Single-residue edits to a nanobody against a Streptococcus DUF1934 domain-containing protein

Target, DUF1934 domain-containing protein: MKIKLENTITIDNQIDVITEEYEAEWVKKGDIHYFSYSNNEKEKVVIKYKENELVMSRFSSPTSVMRFRLKNYDNAKIATPMGLQNLVTKTNHLEMDVQHKKIFLHYDLLIEPETDNILASYQLLLNWFD

Starting nanobody, numbered sequentially rather than by an antibody scheme: QVQLQESGGGLVQAGGSLRLSCTYSGQTSNIYELGWFRQAPGKERETVATIRIIGGRTQYADAVKGRFTISRDNAKDTVYLEMNSLKPEDTAVYYCASLSLRRSGRFTANWGQGTQVTVSS

Backbone model:
């Protein structure tokens, strides 16, 4: 099956839309949804969705992990060419529509929790289909 | 893109001091972090020191703590590495680097060409 990711990214009031599509696997274990695919860098990405929580893991060296809980601040460990960066997500919207096979995730990336210093804002639409 | 130019390398005796400079230019508004890295012959490039643009938080490799200082001059778009109590083990090519958050949402690095530091005994 396939997964399409449409990411609207805002940095310094400039907006870009980036669309990616991958061959993917979807597995449901109880109330937990797992999506997995290989990105363009041939790294495995796993998205775990349970209720009002999404965890995205990118298996780089070291592994990147971003956590998102609706209306919360959470940890983001992001692998970069200059090392692992410890940042913060603020999740403004998180919703799964299983009937229409969509996940909506809107979040801000911050240096520290509860600050006005937003590095970037993201509106991610994830859509899976055959 | 960010362009980076290192200067200040050279030959120095053990126990001596040296200051490296790195000027950065181009699309500098997206820089999140600046740093110094080094690579000795036959070894992998390693982190020496980093400084964040917002807040100015610094980090140092254990091998250089207490001897090296990273600092930044915003007016000159320049990052410095003050190296004191130099040891032969500090001999390497030193690279300046910038980490930027690109419009794609990915973090990318830009690297300078490097400047040689040689510490003689």

All structures and outcomes described here are computed predictions, and no affinity was measured.

Variant 1. S104→N altered a CDR3 serine that only grazed target residues I9 and I18. The variant ranked about level with the starting design, which remained the incumbent. Asparagine stayed just as marginal to both isoleucines, suggesting that one small polar side chain offered no more than another here.

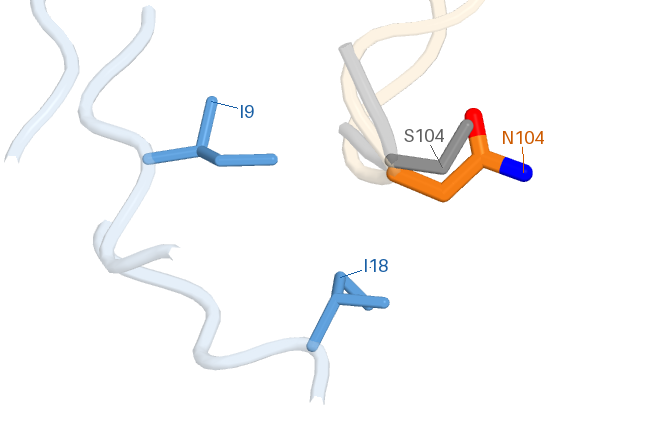
S104→N beside I9 and I18, with the old side chain in gray, the new one in orange and target residues in blue. Only one of the repeated predictions is pictured each time, with dashes for its possible hydrogen bonds; the text goes by what most predictions agree on, which may be fewer bonds.

Variant 2. L99→S replaced a CDR3 leucine that lay against T80, M82 and Q85 of the target. This edit was computed to be unfavorable and was dropped. Serine kept only M82, and contacts shifted elsewhere: binder Y32 lost target I111, while the backbone of binder R102 gained a hydrogen bond to target Y122. Serine was probably too small and polar to fill the space the leucine had occupied.

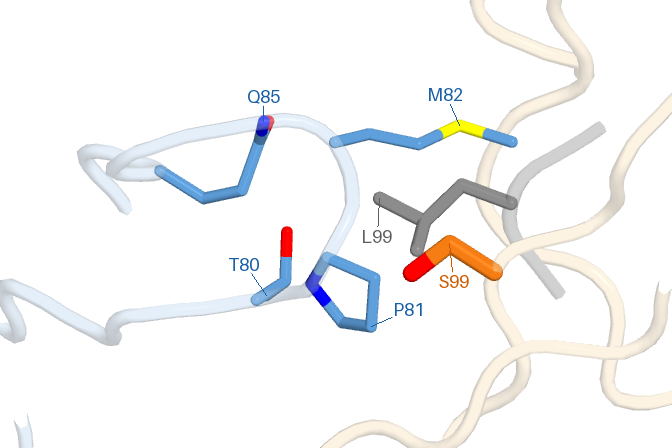
L99→S with target residues T80, P81, M82 and Q85.

Variant 3. The CDR3 edit S98→P fell on a serine with only slight contact to target M82. It ranked far worse than the incumbent, and no reliable binding mode was predicted. Proline restricts the backbone and removes an amide hydrogen, so it may have disturbed the base of CDR3, immediately before L99.

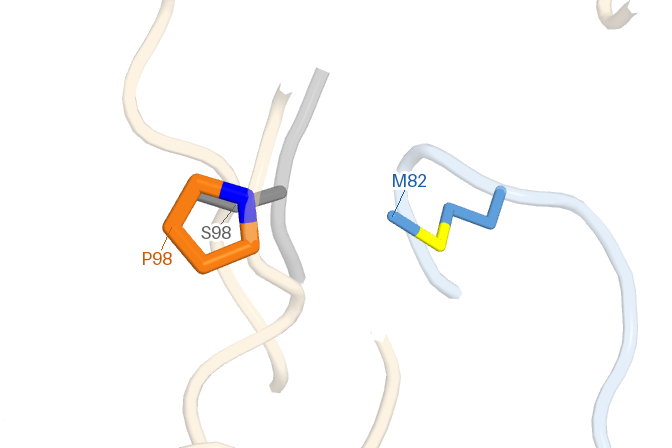
S98→P near target residue M82.

Variant 4. L99→M exchanged the leucine resting on target T80, M82 and Q85 for methionine. The result ranked worse, and leucine was retained. Methionine touched T80, P81 and M82 but not Q85, and the hydrogen bond from binder R52 to Q85 disappeared, as did a salt bridge between binder R106 and target E41. Hydrophobic character alone thus seemed insufficient, and the branched shape of leucine may have fitted better beside Q85.

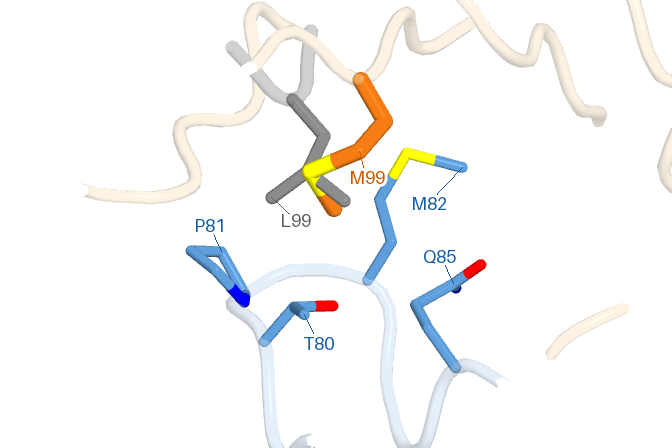
L99→M among target residues T80, P81, M82 and Q85.

Variant 5. S104→E put an acidic residue in place of the CDR3 serine at the fringe of target I9 and I18. The change was computed to be unfavorable and was not kept. Glutamate hydrogen-bonded to target N7 and lay against M56 and Y107, a different set of neighbors that indicated a shifted pose. Binder R103 no longer packed against target Q14 and D16, and binder R52 lost its bond to Q85. A negative charge may have been poorly suited to a loop that lay near the acidic D16.

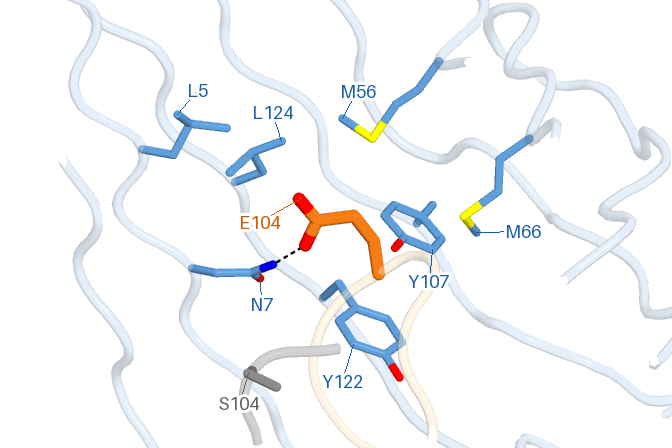
S104→E, with the old binder laid onto the new pose, among target residues including N7, M56 and Y107.

Variant 6. In CDR1, Y32→F removed the hydroxyl from a tyrosine that contacted target Q85, L87, I111 and L119. This variant ranked better and became the incumbent. Phenylalanine kept Q85, I111 and L119, although L87 dropped out of its contacts in this model. The hydroxyl had made no hydrogen bond to the target, so removing it plausibly suited the largely aliphatic patch while preserving the size of the ring.

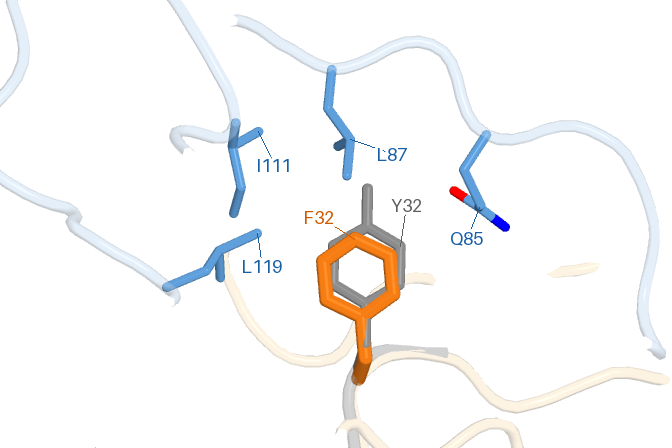
Y32→F against target residues Q85, L87, I111 and L119.

Variant 7. F107→W enlarged a CDR3 aromatic residue that, in the incumbent, sat on target T80 and L87. The edit was computed to be favorable and was carried forward with F32. Tryptophan had the same partners, while binder L101 lost contact with target L119. The contacts alone did not explain the gain, although the broader indole ring may have covered T80 and L87 more fully.

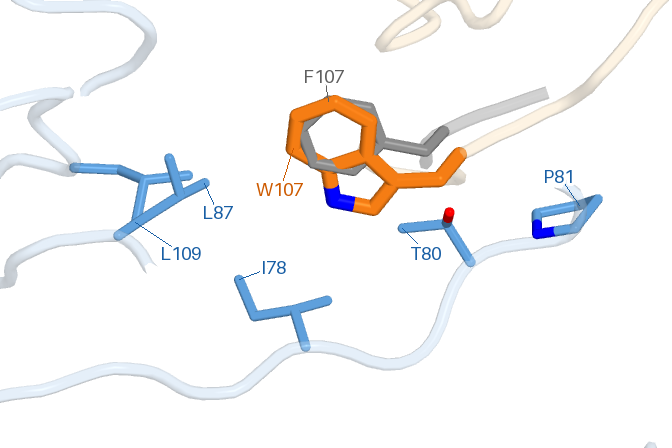
F107→W with target residues I78, T80, P81, L87 and L109.

Variant 8. E33→W replaced a CDR1 glutamate that was hydrogen-bonded to target Q85. The variant ranked far worse and was discarded. Tryptophan settled against target M82, and binder F32, L101 and W107 picked up nonpolar contacts, but neither position 33 nor binder R52 still bonded to Q85. The added packing apparently could not make up for leaving this glutamine without its polar partners.

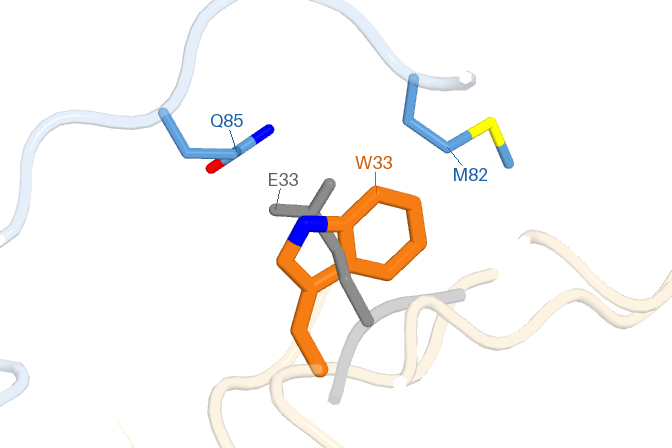
E33→W beside target residues M82 and Q85.

Variant 9. W107→H substituted histidine for the CDR3 tryptophan lying on target T80 and L87. It was computed to be strongly unfavorable, so W107 stayed. The prediction did not settle on a dependable complex, leaving no new contacts to interpret. The smaller, more polar imidazole was presumably a poor cover for a surface that had accepted phenylalanine and tryptophan.

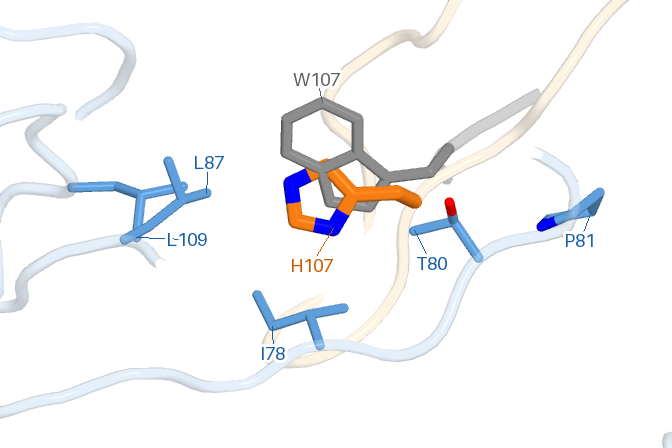
W107→H with target residues I78, T80, P81, L87 and L109.

Variant 10. Late in CDR3, A109→Y introduced a large ring where an alanine touched target P81. The incumbent was retained, as this variant ranked far worse. Its placement on the target was too uncertain to assign contacts. The close approach of P81 may have left room for little more than a methyl group.

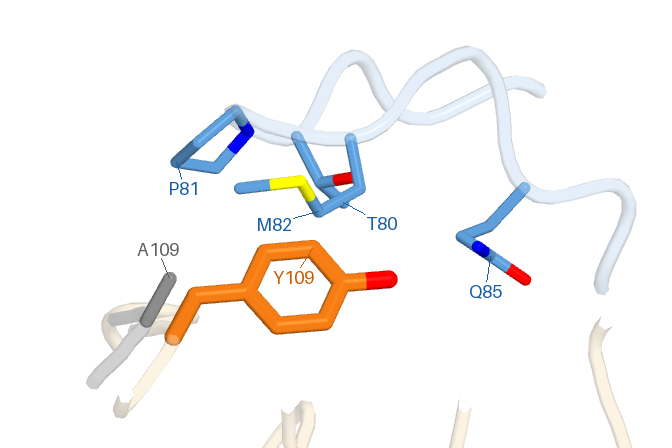
A109→Y near target residues T80, P81, M82 and Q85.

Variant 11. F32→W enlarged the CDR1 ring that rested on target Q85, I111 and L119. This edit was computed to be highly unfavorable and was rejected. Tryptophan nevertheless hydrogen-bonded to Q85 and packed against L87, I111 and L119, so the contacts did not account for the decline. One possibility, consistent with the preference for phenylalanine over tyrosine, was that the site best accommodated a compact, wholly nonpolar ring.

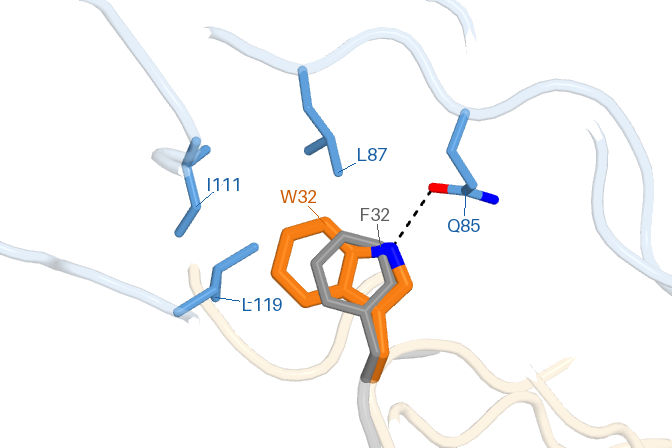
F32→W against target residues Q85, L87, I111 and L119.

Variant 12. R103→K changed a CDR3 arginine that packed against target Q14 and D16, with a hydrogen bond to the former and a salt bridge to the latter. The ranking was essentially unchanged, and the incumbent kept its arginine. Lysine retained only the packing against Q14. Those specific polar bonds therefore seemed dispensable, at least while the side chain remained long and positively charged.

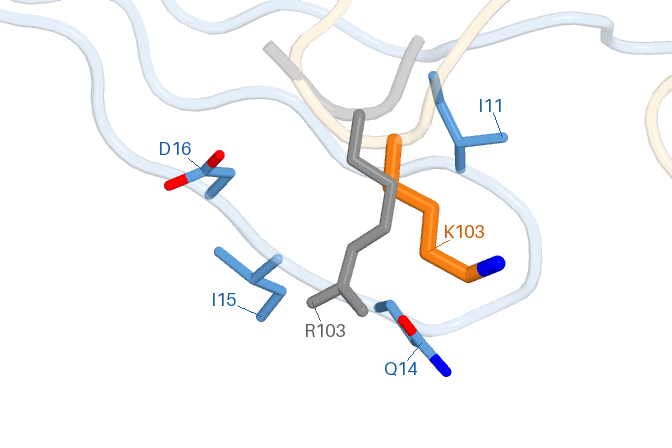
R103→K with target residues I11, Q14, I15 and D16.

Variant 13. S104→R placed a long basic side chain at the CDR3 position where serine only brushed target I9 and I18. The variant ranked better, and R104 joined F32 and W107 in the incumbent. Arginine lay along target D16 and I18 and made a backbone hydrogen bond to D16. Elsewhere, binder R52 gained a hydrogen bond to the backbone of target N86, and binder L101 regained target L119. Length and positive charge together may have helped seat the loop near D16, which would fit the neutral result for asparagine and the unfavorable one for glutamate, although R104 formed no salt bridge.

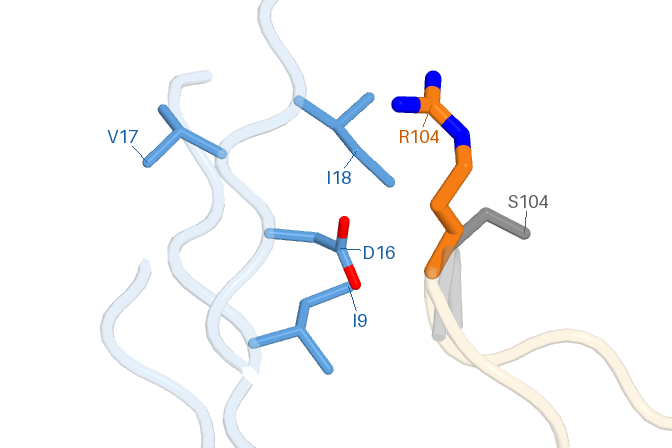
S104→R beside target residues I9, D16, V17 and I18.

Variant 14. N30→D acted on a CDR1 asparagine in marginal contact with target D12. The edit was computed to be about neutral and was not adopted. Aspartate made no persistent contact with the target, suggesting that this position was too peripheral for the added charge to matter.

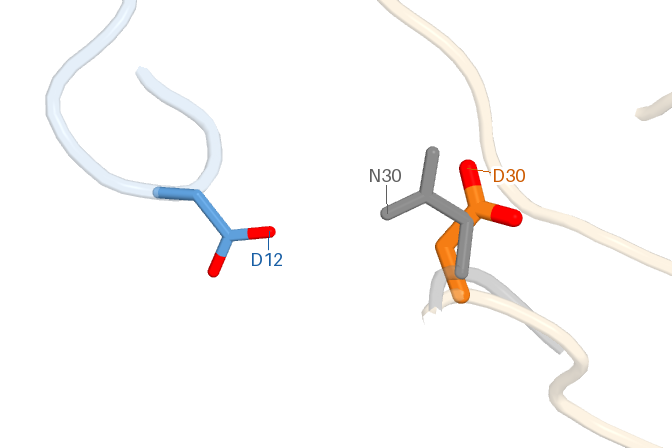
N30→D near target residue D12.

Variant 15. L99→D brought a carboxylate into the CDR3 site where leucine met target T80, M82 and Q85. It ranked far worse than the incumbent, which stood. Aspartate hydrogen-bonded to T80 and Q85 and still touched M82. These bonds probably failed to repay the cost of partly burying a charge and giving up the nonpolar surface of leucine, which had also been preferred to serine and methionine.

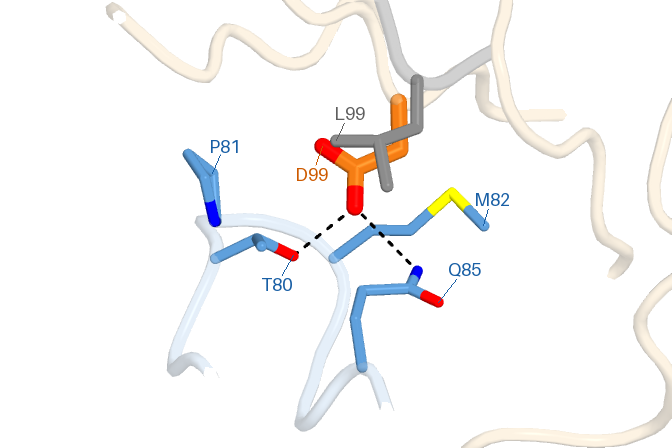
L99→D among target residues T80, P81, M82 and Q85.

Variant 16. L34→M modified a CDR1 leucine that scarcely reached target M82. The variant ranked neither clearly better nor worse, and leucine was kept. Methionine was equally remote from M82. This position usually points into the nanobody core, where a similarly sized hydrophobic residue would be expected to have little effect on the interface.

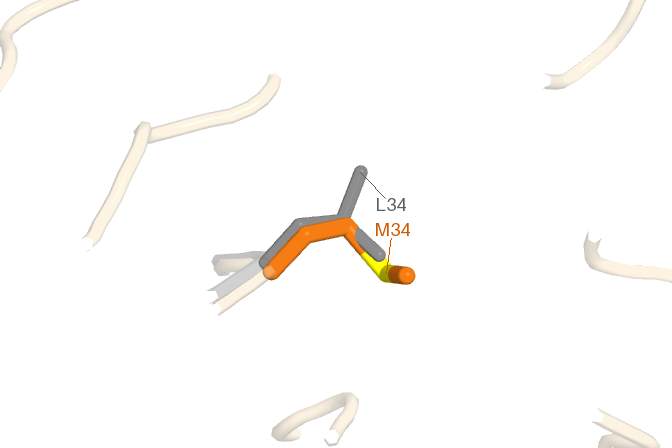
L34→M, with no target residue close enough to be drawn.

Variant 17. W107→M exchanged the CDR3 indole on target T80 and L87 for a flexible, nonaromatic chain. This change was computed to be strongly unfavorable and was set aside. Methionine touched target I78 and T80 but lost L87. Binder I54 gained contact with target N117, while binder F32 and R103 lost their packing against Q85 and D16, respectively. Together with the phenylalanine and histidine results, this suggested that the position needed a broad, hydrophobic aromatic face.

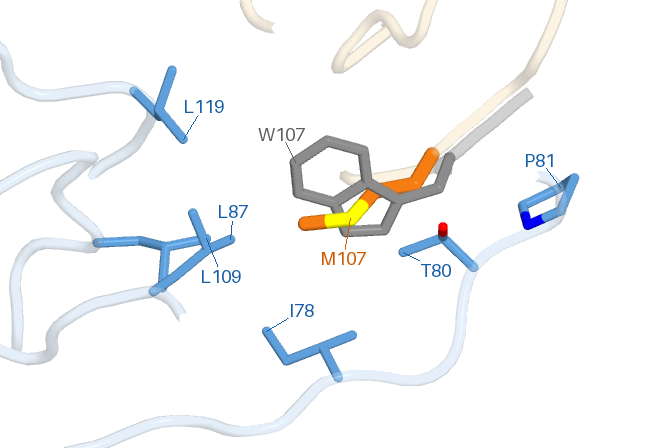
W107→M with target residues including I78, T80, L87 and L109.

The best design overall carried Y32→F/S104→R/F107→W. It ranked far better than the starting nanobody, and its interface was predicted with confidence.

Final nanobody: QVQLQESGGGLVQAGGSLRLSCTYSGQTSNIFELGWFRQAPGKERETVATIRIIGGRTQYADAVKGRFTISRDNAKDTVYLEMNSLKPEDTAVYYCASLSLRRRGRWTANWGQGTQVTVSS

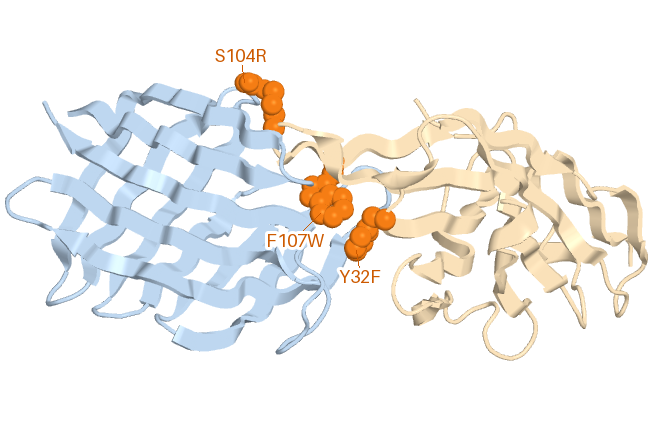
The final complex, with the target in pale blue, the binder in pale orange and the side chains that differ from the start as orange spheres.

For this target, the predictions favored close nonpolar packing around a hydrogen-bonded Q85. Binder position 32 was best as phenylalanine, set against target Q85, L87, I111 and L119, whereas position 107 was best as the larger tryptophan, over T80 and L87. Leucine was preferred at binder position 99, against target T80, M82 and Q85, and alanine was preferred to tyrosine at 109, beside P81. Binder E33 and R52 supplied the hydrogen bonds to Q85. Binder F37 and A97 on target M82, I54 on I111, and L101 on I11 and L119 completed the modelled packing, although these positions and R52 were never varied. Along target Q14, D16 and I18, long basic side chains were favored, with arginine at binder position 104 and either arginine or lysine at 103. Conservative edits at binder positions 30 and 34 made little difference.

The predictions argued against tryptophan at binder positions 32 and 33, proline at 98, a bulky ring at 109, acidic residues at 99 and 104, serine or methionine at 99, and histidine or methionine at 107. New contacts alone were a poor guide, since several variants that gained hydrogen bonds or packing ranked worse. The predictions favored side chains that matched the size and polarity of each site while leaving the polar partners of target Q85 in place.